Substitutions in a minibinder against the NitFhit HIT domain

The target was the HIT domain of the Drosophila melanogaster nitrilase and fragile histidine triad fusion protein, NitFhit.

Target sequence: DRPFATNIVDKRTIFYESEHCFAFTNLRCVVKGHVLVSTKRVTPRLCGLDCAEMADMFTTVCLVQRLLEKIYQTTSATVTVQDGAQAGQTVPHVHFHIMPRRLGDFGH

Starting binder sequence: NKEEEQKKQQIDLAFPLIKAVLIQLGFKAEAKSKKISKKIRKMLKSMSMEQINKLIKKAFKYLKNN

Backbone model:
């Protein structure tokens, strides 16, 4: 298991780990394939990452995005971070939402 | 409950992931088959969260490397 601020991410949901990050399946998905990539270090704000963490995070995000696009047979993704409580961050721990996208998917 | 809902999300990732692996291996017709799709989903529903996640990890690694 890995810390996620004061919460725990179940190891059975973690499908990829890099040096500084881990990817896991999301409980509440906006679209099918909506997964999360989080820093291993508990830290609340994006700009609090050091250079090695930033590089590893975006490498990991791009890898996960590329594979989700292959998995869901699309060439587009939404990659977002809600950085800070006023932006809707409910868990104060850096994490990216990665969602494979296609025309019409929000209407399912 | 939360564990049942989490497993549902895992299956929703694992299902198309297995199909993507089949396509990469050259089994495009099998990946499109309704019979095989039903068998895959039934298999996933019978598995534990740990088993499903091990499958996701292996398939993800395969696609990452190929």
């Amino acid at each position: 298991d890995r810390p996620f601020a004061t919460n725990i991410v179940d190891k059975r949901t973690i499908f990829y780990e890099s040096e500084h990050c881990f990817a896991f399946t999301n409980l509440r998905c906006v679209v099918k394939g909506h997964v999360l990539v989080s820093t291993k270090r508990v830290t609340p704000r994006l700009c609090g990452l050091d250079c090695a963490e930033m590089a590893d995070m975006f490498t990991t995000v791009c890898l996960v995005q590329r594979l989700l696009e292959k998995i869901y047979q699309t060439t587009s993704a939404t990659v977002t971070v809600q950085d800070g409580a006023q932006a809707g961050q409910t868990v104060p721990h850096v994490h990216f939402h990665i969602m494979p996208r296609r025309l019409g998917d929000f209407g399912h | 409950n939360k564990e049942e809902e989490q497993k549902k999300q895992q299956i929703d990732l694992a299902f198309p992931l297995i199909k993507a692996v089949l396509i990469q291996l050259g089994f495009k017709a099998e990946a499109k088959s309704k019979k095989i799709s039903k068998k895959i989903r039934k298999m996933l529903k019978s598995m534990s969260m740990e088993q499903i996640n091990k499958l996701i990890k292996k398939a993800f690694k395969y696609l990452k490397n190929n």

Every binding verdict came from a prediction, as did every structure; none was measured.

Mutant 1 changed P to A at position 16 and N to H at position 53, a pair predicted to be neutral for binding. Binder A16 kept proline's contact with target Y72 but lost I71. Binder N53 had hydrogen-bonded to the target backbone at K11, R12 and I14, whereas histidine bonded only at R12. These losses carried no evident cost, and the starting design remained the incumbent.

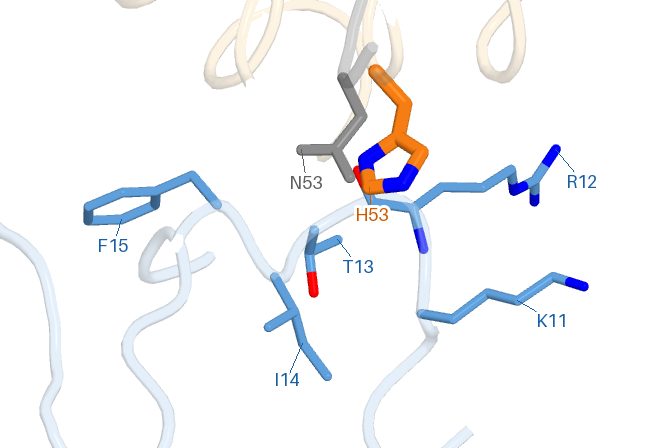
N (gray) to H (orange) at position 53, beside target residues K11 to F15 (blue). Here and below, any dashes link polar atoms that lie close in one sampled model; the text follows the consensus of the predictions, so the two can differ.

With I to R at position 23 and M to L at position 49, mutant 2 was expected to bind better, and it became the incumbent. Binder I23 had only grazed target Q73, while the longer arginine hydrogen-bonded to it and to the backbone of K70 and I71. Binder L49 lay against target R12 as methionine had. Arginine plausibly suited the exposed carbonyls at the end of a target helix, though neither substitution was tested alone.

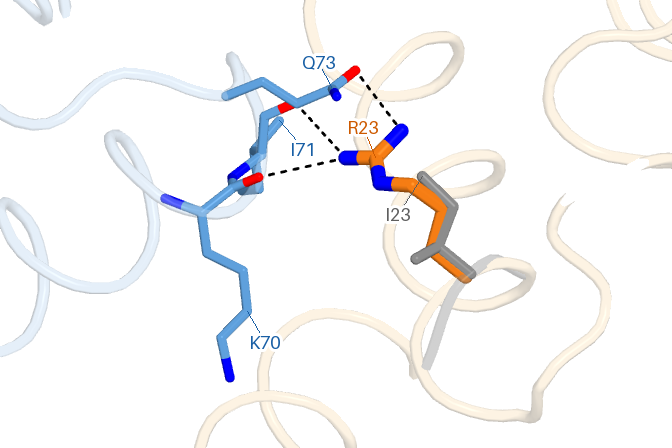
I to R at position 23, beside target K70, I71 and Q73.

Mutant 3 combined Q to R at position 9, L to Q at position 17 and N to H at position 53, and its modelled engagement of the target waned. Binder R9 gained bonds to the target backbone at N26 and H34, while H53 again gave up backbone bonds. Binder Q17 still touched target I71, but now offered a polar amide to a hydrophobic side chain.

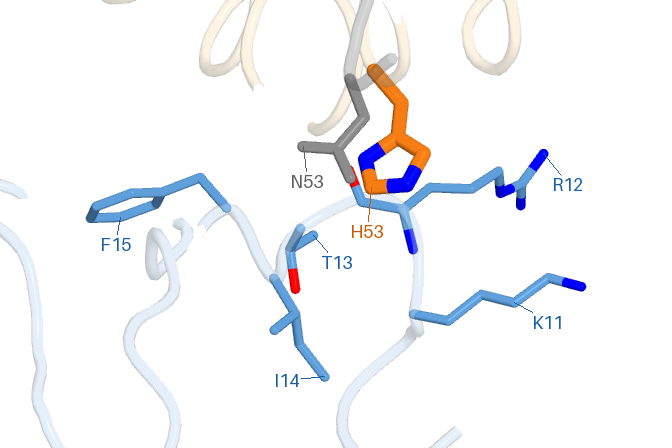
N to H at position 53, beside target residues K11 to F15.

Mutant 4 carried Q to V at position 6, Q to L at position 10 and R to Q at position 23, and its predicted affinity trailed the incumbent's. The nonpolar replacements could not make the glutamines' hydrogen bonds to target T25 and the R12 backbone. Binder Q23 still bonded to target Q73 but no longer to the nearby backbone. Any of these polar losses could have mattered.

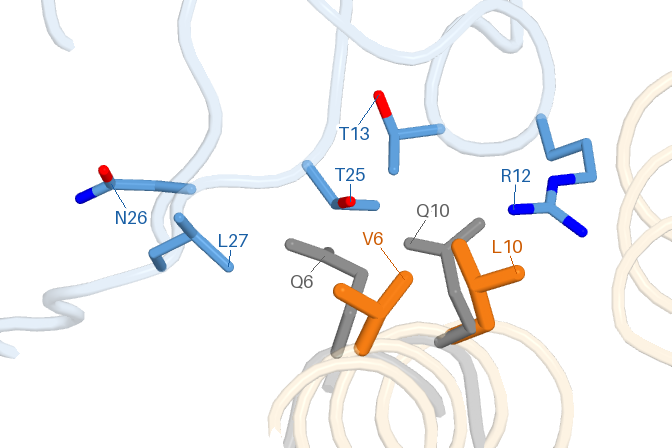
Q to L at position 10 and Q to V at position 6, near target R12, T13, T25 and L27.

For mutant 5, Q to R at position 9 and N to H at position 53, the computed verdict was steady binding, and the incumbent stayed. Binder R9 bonded to the backbone of target L27, and H53 to that of R12. Mutant 3 differed only by its glutamine at position 17, which tied the earlier decline to that substitution, probably because target I71 preferred a nonpolar neighbour.

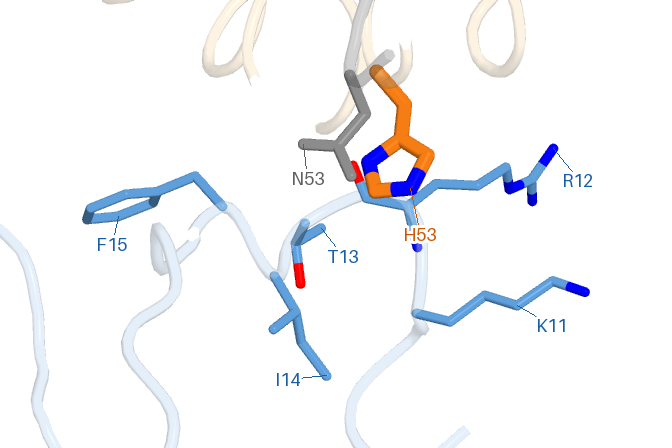
N to H at position 53, with target K11, R12 and I14 nearby.

In mutant 6, N to H at position 53 and K to R at position 57 were predicted to be neutral and were not kept. Binder R57 stayed against target F15 and bonded to the I14 backbone, perhaps making up for the bond that position 53 lost there.

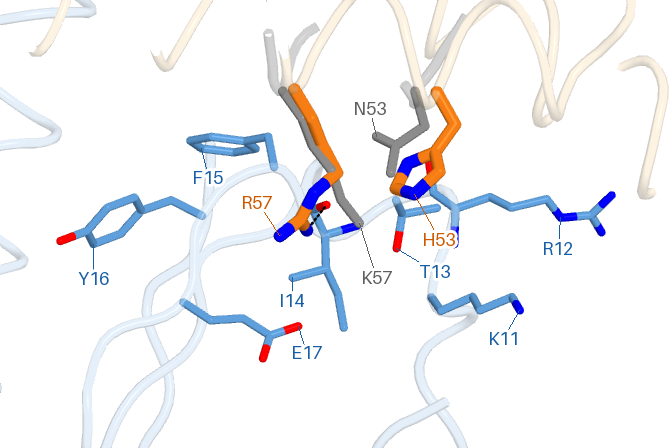
N to H at position 53 and K to R at position 57, beside target residues K11 to E17.

Mutant 7, with Q to L at position 9 and K to L at position 57, was expected to leave binding about the same. The leucines rested on target L27 and F15, respectively, as their predecessors had, suggesting that neither position depended on a polar tip. The incumbent was retained.

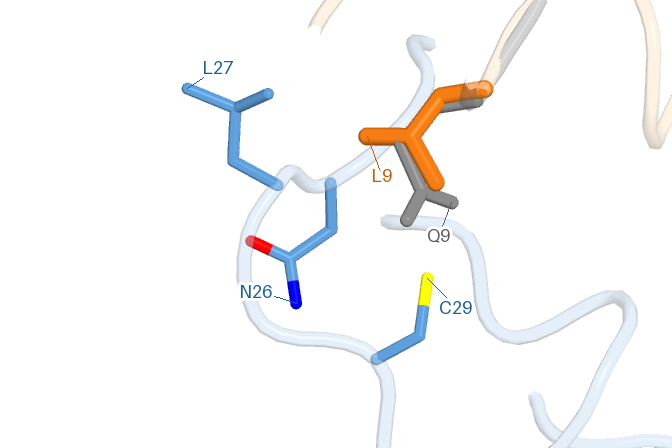
Q to L at position 9, beside target N26, L27 and C29.

Mutant 8 paired E to D at position 50 with K to R at position 57, and modelled engagement persisted essentially unchanged. Binder D50 still touched target R12. Binder R57 added a bond to the target I14 backbone and a salt bridge to E17, but these brought no clear benefit and the pair was dropped.

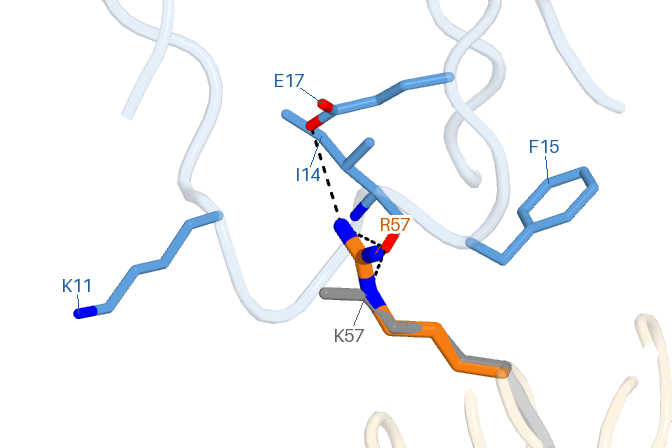
K to R at position 57, beside target K11, I14, F15 and E17.

Mutant 9 introduced L to E at position 49, N to M at position 53 and I to W at position 56, and its predicted affinity fell far below the incumbent's. Methionine could not reproduce asparagine's bonds to the target backbone. Binder E49 formed a salt bridge with target R12, while binder E3 lost its own. Tryptophan still met target F15, although its bulk may have shifted the binder.

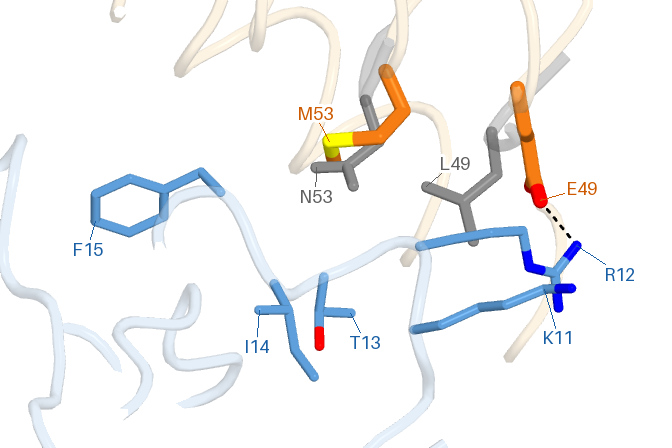
N to M at position 53 and L to E at position 49, beside target residues K11 to F15.

For mutant 10, E to Q at position 3, I to W at position 56 and K to I at position 57, the computed verdict was much worse binding. Uncharged Q3 lost the salt bridge to target R12, while binder W56 and I57 both stayed on target F15. Mutants 9 and 10 thus shared the tryptophan and the missing E3 bridge, leaving both as suspects.

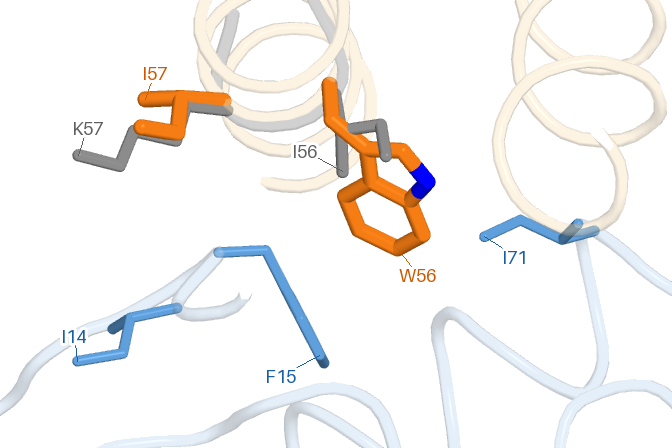
K to I at position 57 and I to W at position 56, near target I14, F15 and I71.

In mutant 11, Q to R at position 9, L to F at position 13 and N to H at position 53 were predicted to benefit binding, and all entered the incumbent. Binder L13 had touched only target F15, whereas phenylalanine also reached T25, V35 and L68. Binder R9 and H53 both bonded to the target backbone. Mutant 5 had carried those two without benefit, so phenylalanine made the difference here, probably by filling a largely hydrophobic patch more fully.

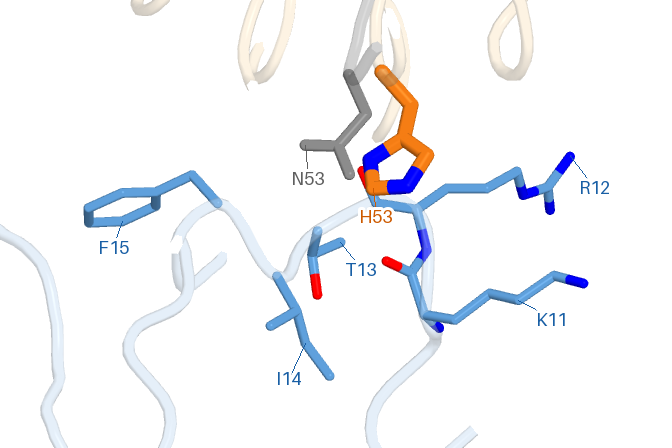
N to H at position 53, alongside target residues K11 to F15.

With F to L at position 13 and F to I at position 60, mutant 12 was expected to bind about as well as the incumbent, which stayed. Binder position 13 lost target V35 and L68, and position 60 lost target Y16. The contacts did not explain why removing F13 was tolerated in this pairing.

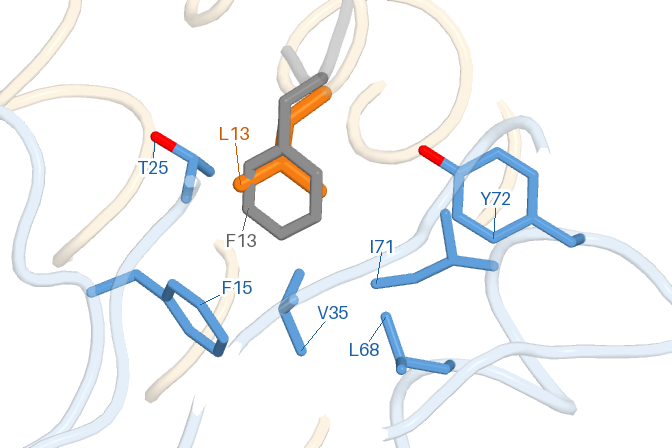
F to L at position 13, near target F15, T25, V35 and L68.

Mutant 13 combined Q to I at position 6, I to L at position 52 and I to V at position 56. Modelled engagement strengthened slightly, making it the incumbent. Binder position 6 moved from target T13 to D10, while L52 made no lasting target contact and V56 only brushed F15. Binder R9 gained a hydrogen bond to target T25, but the small improvement could not be assigned to one substitution.

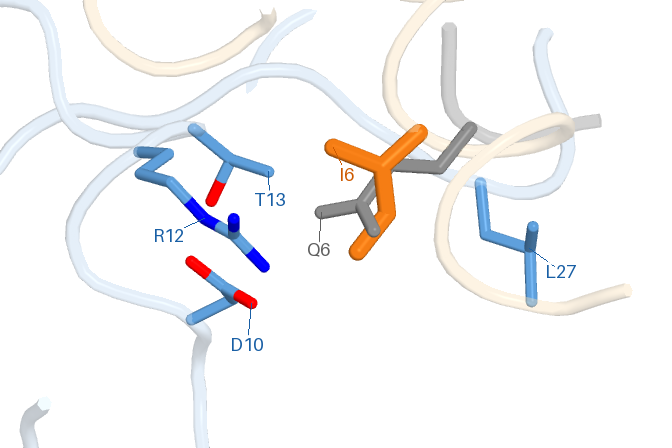
Q to I at position 6, near target D10, R12, T13 and L27.

Mutant 14 carried I to Y at position 6, F to G at position 13 and A to S at position 20, and its predicted affinity lagged far behind the incumbent's. The binder could not be placed reliably, so its new contacts were unknown. Glycine removed the ring that had lain against target F15, T25 and L68 and may have destabilized the binder's helix. Tyrosine added bulk and serine added polarity where the binder had met target D10 and I71, respectively.

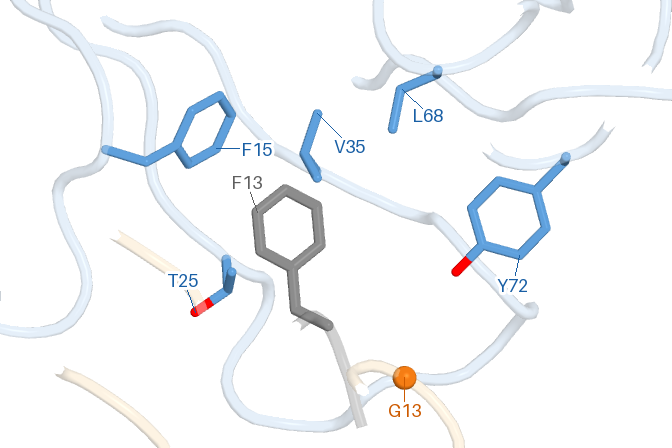
F to G at position 13, with target F15, T25, V35, L68 and Y72.

The best design overall was mutant 13, which also carried the substitutions of mutants 2 and 11. It had a confidently modelled interface and was predicted to bind far better than the starting design.

Final binder sequence: NKEEEIKKRQIDFAFPLIKAVLRQLGFKAEAKSKKISKKIRKMLKSMSLEQLHKLVKKAFKYLKNN

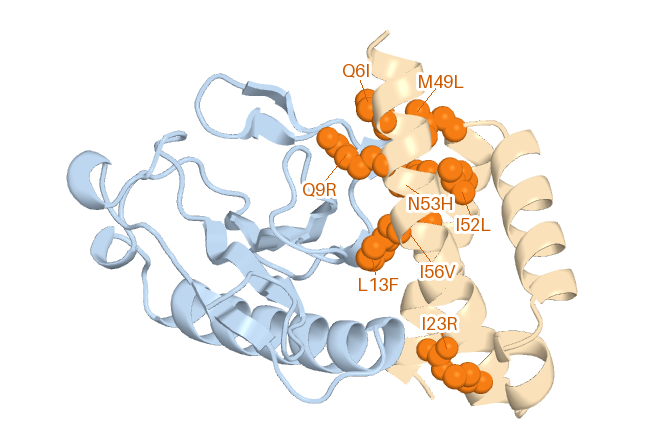
The final complex, with the target pale blue, the binder pale orange and the side chains that differ from the start as orange spheres.

Overall, the predictions favored a hydrophobic centre edged by polar contacts. In the binder's first helix, that meant a large nonpolar residue at position 13, preferably phenylalanine, against target F15 and L68, and leucine at position 17 against target I71. The better designs also had E3 paired with target R12, Q10 bonded to target R12 and T25, and R23 reaching the target backbone at K70 and I71, although none of these was tested alone.

In the binder's fourth helix, position 53 accepted asparagine or histidine, both able to bond to the target backbone, while positions 57 and 60 tolerated other side chains that still covered target F15. The predictions argued against glutamine at position 17. Less certainly, because the substitutions came in groups, they also disfavored glycine at position 13, tryptophan at position 56 and the removal of polar contacts at positions 3, 10, 23 and 53.